# Tuning a minibinder against a dual specificity phosphatase

The target, a dual specificity protein phosphatase from a teleost fish (possibly just one domain of it): MSRSKQLQDLLLIKELEVILDSCPVGLTPVDEVWPNLYIGNVAVAQNKKTLHKLSITHVLNAAHSKQGSIGDQSFYGNTCVYFGIPAEDSEDFDLSQYFKPATDFIHKALMSKDGKVLVHCIMGVSRSATLVIAYLMLWQRLTLRDALKHVVQKRAIYPNRNFLSLLLKLDEQLTRKRRLCPIL

The starting design, a 72-residue helical minibinder: MSRKDAIYRAAAEFLKEEFRRKLRKNPPKSERAREIAEALEEAFEEFDNADDVRDAFDELMDLYDDFFELLR

Backbone model:
Amino acid sequence: MSRSKQLQDLLLIKELEVILDSCPVGLTPVDEVWPNLYIGNVAVAQNKKTLHKLSITHVLNAAHSKQGSIGDQSFYGNTCVYFGIPAEDSEDFDLSQYFKPATDFIHKALMSKDGKVLVHCIMGVSRSATLVIAYLMLWQRLTLRDALKHVVQKRAIYPNRNFLSLLLKLDEQLTRKRRLCPIL
Amino acid sequence: MSRKDAIYRAAAEFLKEEFRRKLRKNPPKSERAREIAEALEEAFEEFDNADDVRDAFDELMDLYDDFFELLR
Repeated sequence: MSRSKQLQDLLLIKELEVILDSCPVGLTPVDEVWPNLYIGNVAVAQNKKTLHKLSITHVLNAAHSKQGSIGDQSFYGNTCVYFGIPAEDSEDFDLSQYFKPATDFIHKALMSKDGKVLVHCIMGVSRSATLVIAYLMLWQRLTLRDALKHVVQKRAIYPNRNFLSLLLKLDEQLTRKRRLCPIL
Repeated sequence: MSRKDAIYRAAAEFLKEEFRRKLRKNPPKSERAREIAEALEEAFEEFDNADDVRDAFDELMDLYDDFFELLR
């Protein structure tokens, strides 16, 4: 990547962080950020009474552990459909390899009768937030900026800079694809 | 304190409250469980005092995973 491209990406990331910094609300354990779509922390995901009260039918865990200690299908049994992604909240983790399967899971959940989906990680601010932003971009056709602006009004999220960079790459790809094939 | 740090510290407080709630309901019954619970309490204190919340958070997550496994 050229030095000019690296500087351009840094300036774009700083602009996205201005949006993140503008959040008007404090952090809560769980928030509905789009109709029937929730972002929450690990405590909410493990609290079956809370999940029942919210009528959650699908759980996407962006912090899936290989031991299943933070959740697995057997923990939820027949009450929720579970999908686990073993993502790390780090500067080196390529979360973009999961954008397609994660956003397909969210879309399928929201299209099901009475479907309500919780997307969570440990804190509910970085990994899970990134996957929800990717969903809004891929399935609801929002730009990255518009997706961030929408979610920030509902929840105090702060994806790390690596994830923001992955979302910028997705935004560029979608912009190029939709310009070349506008009927799609 | 930056907005990012404020959010991450608020998130850690929710995890600390959940850890203490689970510990009260399931007191450690083995030496290993006691050691993990003590290490996690120390990790929360280090997190509260850390300059770089991401590094301290990684330590929390390793211990938090071990703690939940013991409660399964």

The site was mostly loops. The binder's first helix lay along target L27 to P29 and a largely nonpolar stretch made of target I122, M123, V125 and Y158. Its third helix also met target I122 and M123, then ran on toward the target loop around S69.

However plausible they sound, the structures and binding effects here were computed, never measured. A script chose the mutations, and each trial was built on and compared with the best design so far, the incumbent.

## The two contact helices

Trial 1 changed F to Q at position 14, M to Q at 61 and E to R at 69. The binder's F14 had rested on target L27, T28 and P29, M61 had met target I122, and E69 had grazed target Q67 and S69. With these mutations, the binder was predicted to outbind the starting design, and it became the incumbent.

Q14 hydrogen-bonded to the backbone of target L27, Q61 to target R127, and R69 to the backbone of target G68. Both glutamines also kept nonpolar contacts, so the gain may have come from adding polar bonds at little cost in packing.

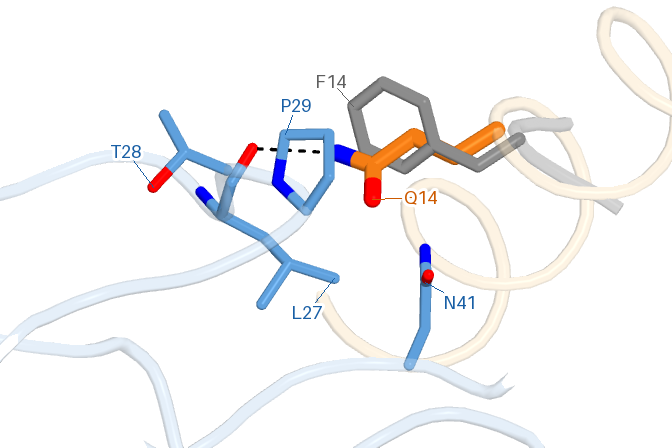
F to Q at position 14 beside target L27, T28, P29 and N41, with the old side chain in gray, the new one in orange and target residues in blue. The close-ups each come from a single predicted structure, whose polar contacts are dashed; only those that persist from model to model count as bonds in the text.

Trial 2 changed R to I at position 3, I to R at 7, L to F at 60 and R to P at 69. R3 had touched target D21 and bonded to the backbone of target C23 and V25, while I7 lay against target V125, A156 and Y158. L60 had skimmed target M123, and R69 had held target G68.

The prediction was a large loss of affinity, with no reliable pose. A charge in I7's nonpolar seat and a proline in a helix were both plausible causes.

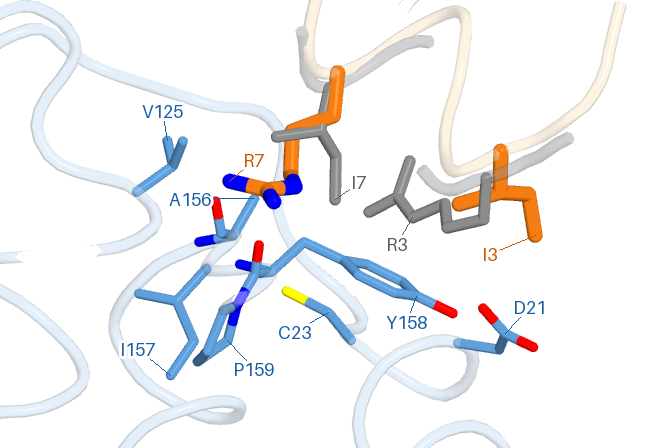
I to R at position 7 and R to I at 3, overlaid on the incumbent's pose near target D21, C23, V125, A156 and Y158.

Trial 3 changed K to R at position 4, Q to I at 14, Q to E at 61 and R to H at 69. K4 had leaned on target Y158, and the others had bonded to target L27, R127 and G68, respectively. This mutant was expected to bind about as avidly as the incumbent, which stayed.

R4 still met target Y158, I14 covered target L27 to P29, E61 formed a salt bridge with target R127, and H69 touched target S69. Position 14 seemed able to trade its hydrogen bond for packing.

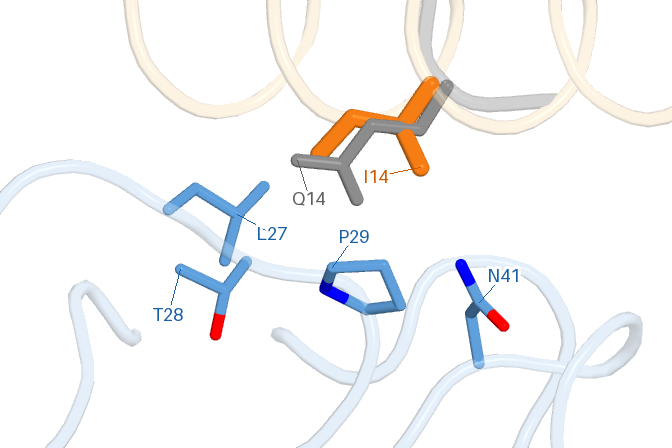
Q to I at position 14, with target L27, T28, P29 and N41.

Trial 4 changed K to V at position 4, Q to S at 61 and R to Y at 72. K4 had touched target Y158, Q61 had reached target I122 and R127, and R72 had lain against target I70 and bonded to its backbone. Set against the incumbent, the predicted affinity came out behind.

V4 kept its contact, but S61 no longer reached target R127 and Y72 only brushed target I70. Either lost hydrogen bond could have mattered.

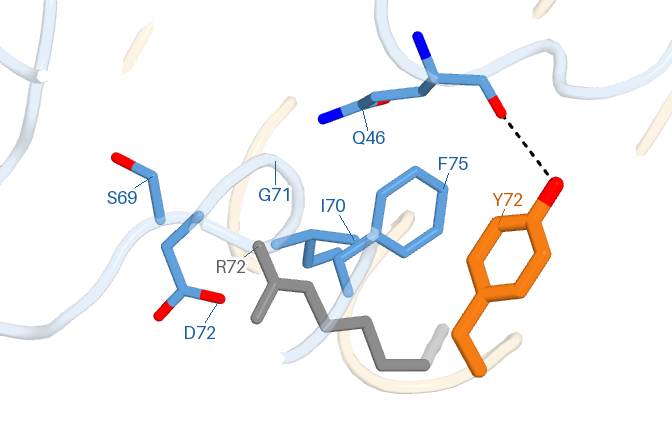
R to Y at position 72, with target S69, I70, G71 and D72.

Trial 5 changed A to P at position 10, Q to A at 14 and E to Y at 18. A10 and Q14 had both contacted target L27, and E18 had touched target A43. The model had this variant binding far worse.

The pose shifted, and neither P10 nor A14 held a steady contact, although Y18 spread over target V42, A43 and Q46. Proline probably distorted the first helix, hiding whatever the new ring offered.

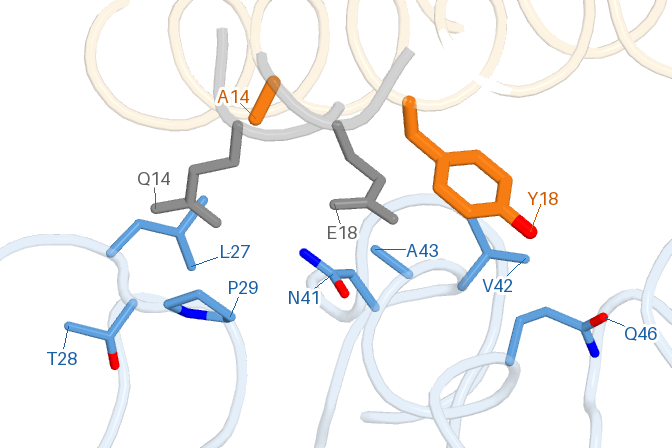
E to Y at position 18 and Q to A at 14, with target L27, P29, V42, A43 and Q46.

## The first helix and its neighbors

Trial 6 changed K to V at position 4, I to A at 7, Y to R at 64 and R to A at 69. K4 and I7 had shared target Y158, Y64 had rested on target V42, and R69 had bonded to target G68. Put simply, the binder was predicted to stick far less tightly.

No dependable pose emerged. Alanine would leave much of I7's seat empty, though losing the ring at 64 could also have hurt.

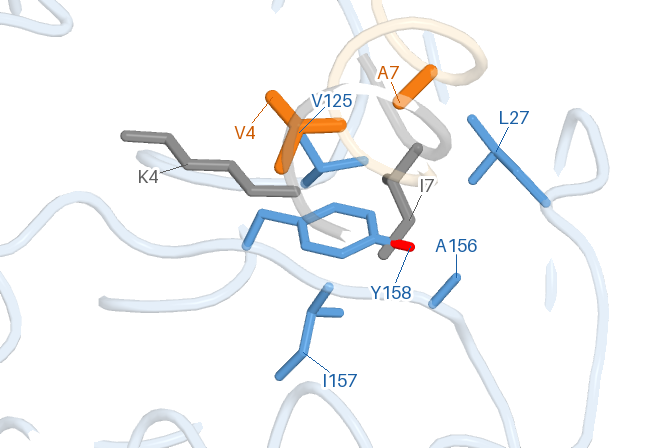
I to A at position 7 and K to V at 4, with target L27, V125, A156 and Y158.

Trial 7 changed R to Q at position 3 and D to N at 65. R3 had engaged target D21, C23 and V25, and D65 had touched target I70. With this pair, the binder was predicted to track the incumbent closely, and did not replace it.

Q3 kept the contact with target D21 but lost the backbone hydrogen bonds, while N65 stayed on target I70. Those bonds were apparently dispensable here.

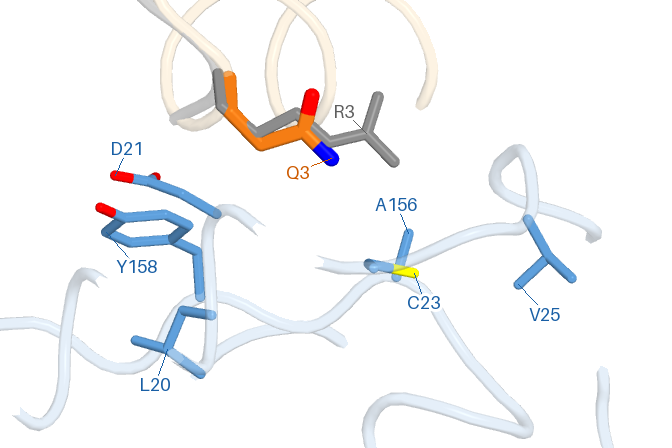
R to Q at position 3, with target D21, C23 and V25.

Trial 8 changed K to H at position 4, A to L at 11 and D to Q at 58. K4 had met target Y158, A11 had sat against target M123, and D58 had only just reached target D89. Predicted affinity fell sharply, and the binder could not be placed with confidence.

Alanine lets a helix approach a surface closely, so leucine at 11 may have wedged the two proteins apart.

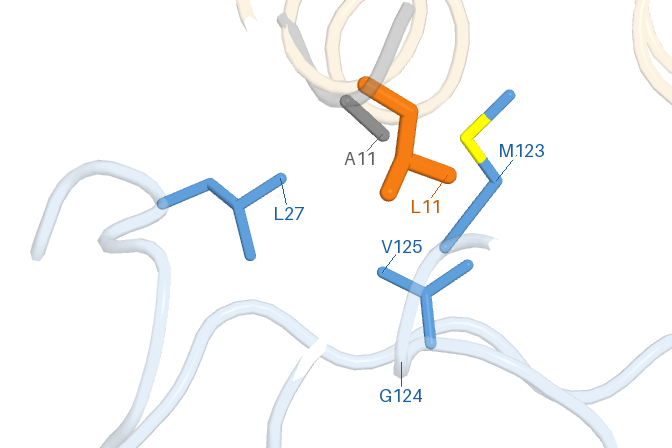
A to L at position 11, overlaid on the incumbent's pose near target L27, M123, G124 and V125.

Trial 9 changed R to L at position 3, A to V at 10, A to L at 11 and Y to F at 64. The old residues had touched target D21, L27, M123 and V42, respectively. This mutant was expected to bind much less avidly.

Again there was no trustworthy pose. Leucine at 11 was the mutation shared with trial 8, which strengthened the case for crowding without isolating it.

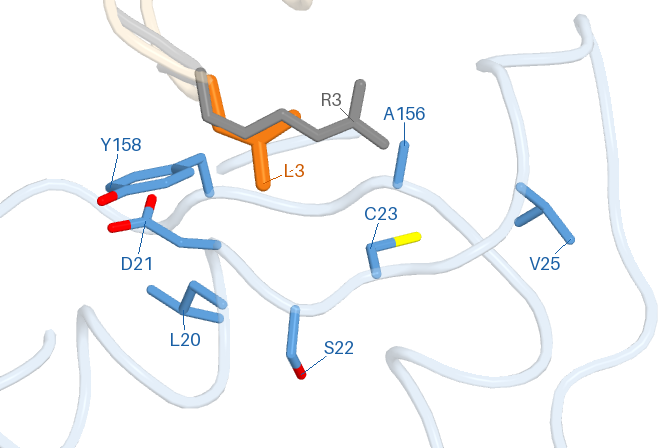
R to L at position 3, overlaid on the incumbent's pose near target D21, C23 and V25.

Trial 10 changed I to E at position 7, A to Q at 11, L to N at 15 and R to Q at 69. I7 had met target V125, A156 and Y158, A11 target M123, L15 target N41, I122 and M123, and R69 target G68. The computed affinity came out far behind, with the pose left uncertain.

Much of the helix's nonpolar face had turned polar, and burying such groups without partners was probably costly.

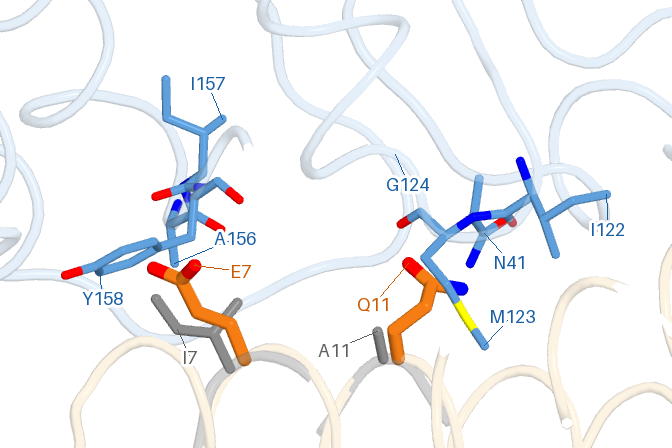
I to E at position 7 and A to Q at 11, overlaid on the incumbent's pose near target I122, M123, A156 and Y158.

Trial 11 changed K to D at position 4, Y to F at 8, A to T at 12 and L to R at 60. K4 had touched target Y158, and Y8 had bonded to that residue's backbone while resting on target V125. A12 and L60 had grazed target M123. The variant was modelled as binding worse.

The pose moved. D4 and T12 kept their contacts, R60 had no steady one, and F8 lay on target M123 and V125. Without a hydroxyl, F8 could not make the backbone bond, a likely part of the loss.

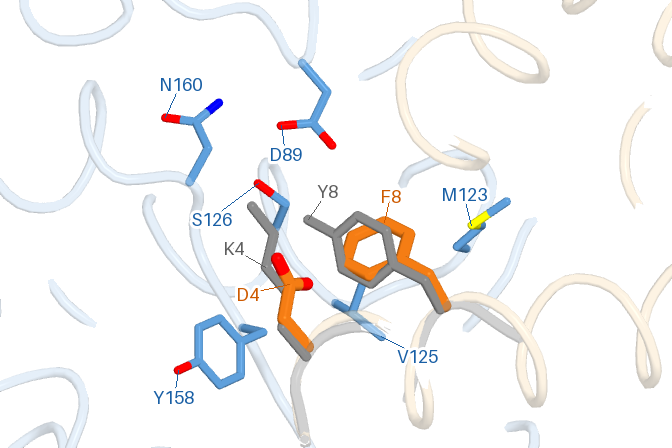
Y to F at position 8 and K to D at 4, with target M123, V125 and Y158.

## Around target Q46, I70 and M123

Trial 12 changed E to F at position 18 and F to Q at 68. E18 had touched target A43, and F68 had lain on target I70. Put simply, the pair was predicted to make the binder stick far more tightly, and this variant became the incumbent.

F18 covered target V42, A43 and Q46, much as Y18 had in trial 5. Q68 hydrogen-bonded to target S69 and the backbone of target I70. Elsewhere, the binder's K22 bonded to target Q46 and its R54 formed a salt bridge with target D89. The ring seemed to suit the helical patch and the amide the loop, though their shares could not be separated.

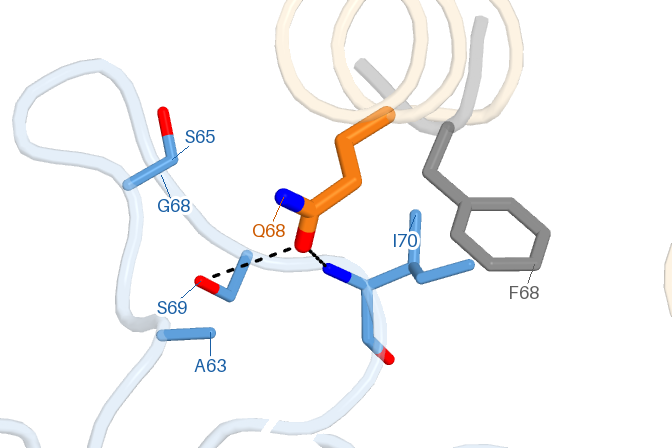
F to Q at position 68, with the earlier binder overlaid on the new pose near target S65, G68, S69 and I70.

Trial 13 changed Y to E at position 8 and F to Y at 57. Y8 had engaged target V125 and Y158, and F57 had touched target D89 and M123. Carrying both mutations, the binder was predicted to underperform the incumbent badly.

E8 found no steady partner, Y57 kept only target M123, and the binder's R54 lost its bridge to target D89. Removing both ring and hydroxyl at 8 was a likely cause.

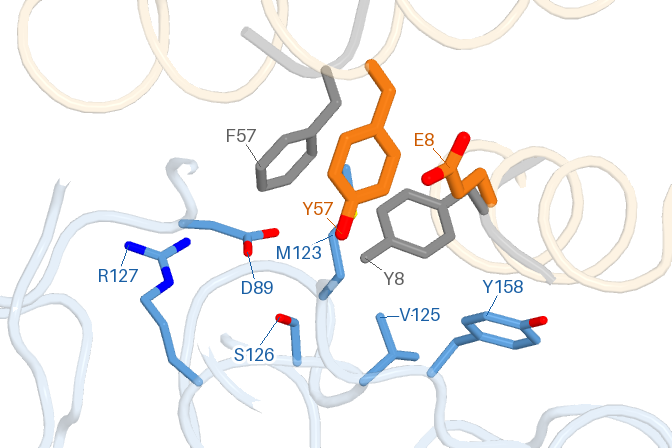
F to Y at position 57 and Y to E at 8, with target D89, M123, V125 and Y158.

Trial 14 changed A to F at position 11 and Y to K at 64. A11 had sat against target M123, and Y64 against target V42 and I122. The result was a steep predicted loss, with no convincing pose.

Either mutation could explain it, since one put bulk in an apparently tight spot and the other put charge on a nonpolar patch.

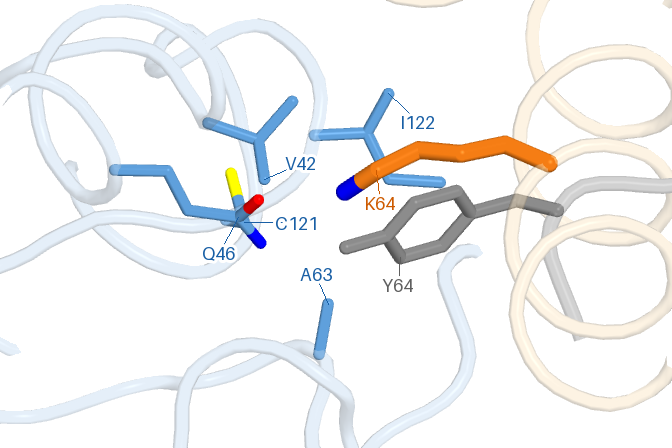
Y to K at position 64, overlaid on the incumbent's pose near target V42, Q46 and I122.

Trial 15 changed Y to F at position 8 and D to M at 58. Y8 had rested on target V125 and bonded to the backbone of target Y158, while D58 had skimmed target D89. This mutant was expected to bind less avidly.

F8 touched target V125 and Y158 without the hydrogen bond, M58 met target S90, and the binder's I7 slipped off target V125 and Y158. As in trial 11, the hydroxyl appeared to help seat the helix.

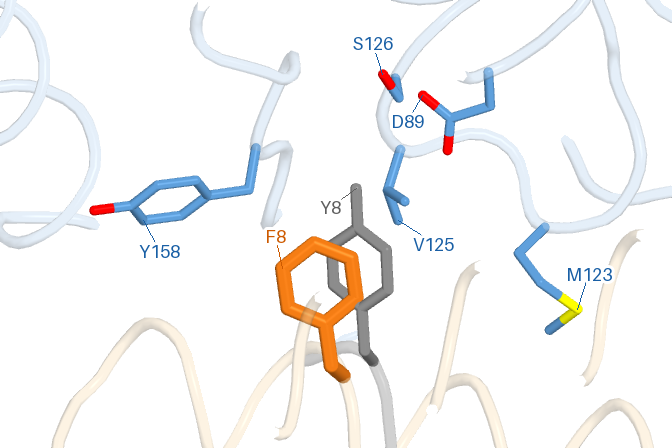
Y to F at position 8, with target M123, V125 and Y158.

## Between target Y158 and D89

Trial 16 changed I to N at position 7, A to S at 11, F to W at 47 and R to L at 54. I7 had touched target V125, A156 and Y158, A11 and F47 had met target M123, and R54 had paired with target D89. The predicted affinity came out far behind.

N7 hydrogen-bonded to target L27 and Y158, and S11 stayed on target M123, but W47 and L54 had no lasting contacts. The binder's Y8 also lost its hold on target V125 and Y158. The new bonds apparently could not repay the lost packing and salt bridge.

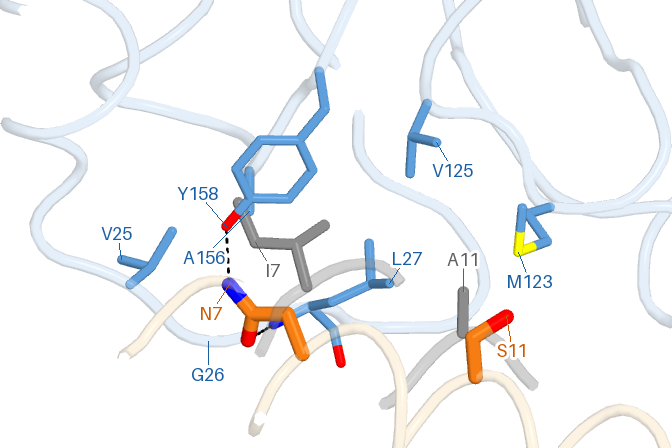
I to N at position 7 and A to S at 11, with target L27, M123, V125 and Y158.

Trial 17 changed K to E at position 4, K to L at 22, F to A at 57 and D to M at 65. K4 had touched target Y158, K22 had bonded to target Q46, F57 had met target D89 and M123, and D65 had brushed target S65. The variant was modelled as binding better, and became the incumbent.

E4 and A57 stayed on target Y158 and M123, respectively, and L22 just reached target I70. M65 lay against target S65 and I122, while the binder's Q61 gained target M123 and its Y64 bonded to target Q46. The added packing may have outweighed a close approach between the binder's D58 and target D89, both negative.

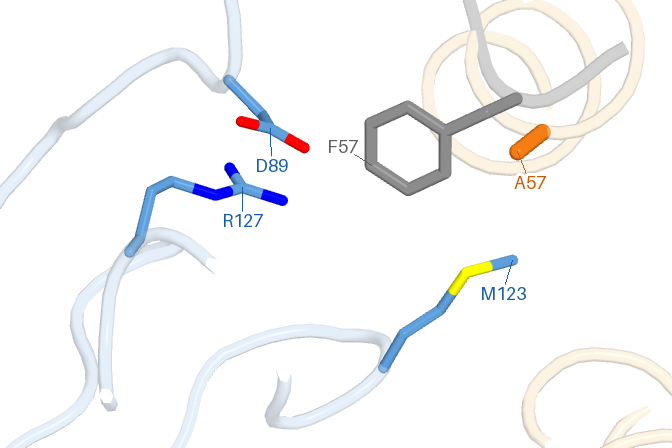
F to A at position 57, with target D89, M123 and R127.

Trial 18 changed F to M at position 18, A to V at 57 and Q to E at 61. F18 had covered target V42, A43 and Q46, A57 had touched target M123, and Q61 had engaged target I122, M123 and R127. Put simply, the binder was predicted to stick less tightly.

M18 reached only target A43, and V57 had no steady contact. E61 bridged to target R127 but sat near the like charge of target D89. Since glutamate there had been tolerated in trial 3, lost packing at 18 and 57 was perhaps the larger cost.

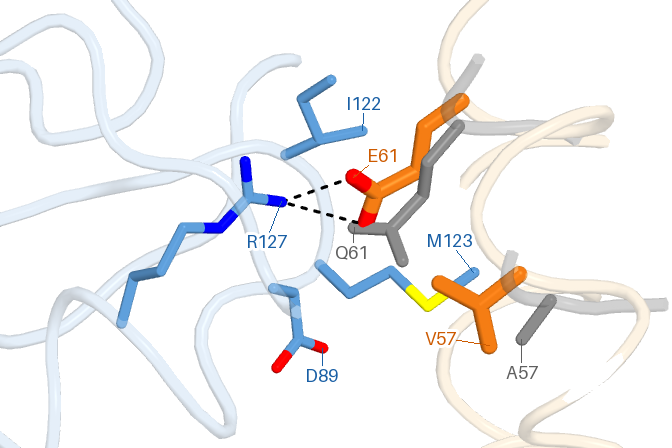
Q to E at position 61 and A to V at 57, with target D89, I122, M123 and R127.

## The whole interface

The best design was that of trial 17, which also carried the mutations of trials 1 and 12. Its modelled interface was confident, and its predicted binding was far better than the start's.

Its sequence: MSREDAIYRAAAEQLKEFFRRLLRKNPPKSERAREIAEALEEAFEEFDNADDVRDAADELQDLYMDFQRLLR

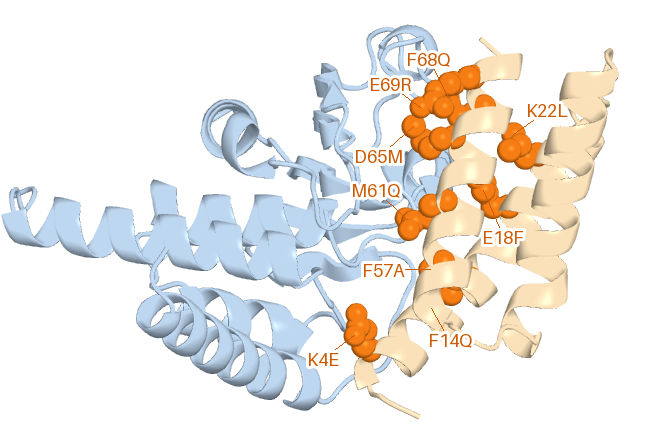
The final complex, with the target in pale blue, the binder in pale orange and side chains that differ from the start as orange spheres.

Since mutations always came in groups, the lessons are inferences. The predictions favored a close-fitting first helix against target M123, V125 and Y158: nonpolar I7, tiny A11, and Y8 with both ring and hydroxyl. Every variant that altered one of these fared worse. Further along, they favored nonpolar L15 on target I122 and an aromatic F18 across target V42, A43 and Q46. Position 14 accepted glutamine or isoleucine, and position 3 tolerated glutamine.

On the third helix, the predictions favored Y64 and M65 around target I122, with room for a small residue at 57. Polar side chains did well where they had partners: R54 with target D89, Q61 with target R127, and Q68 with the target's S69 and I70. They argued against bulk at 11, polar or shortened side chains at 7, positive charge at 64, and proline in either contact helix.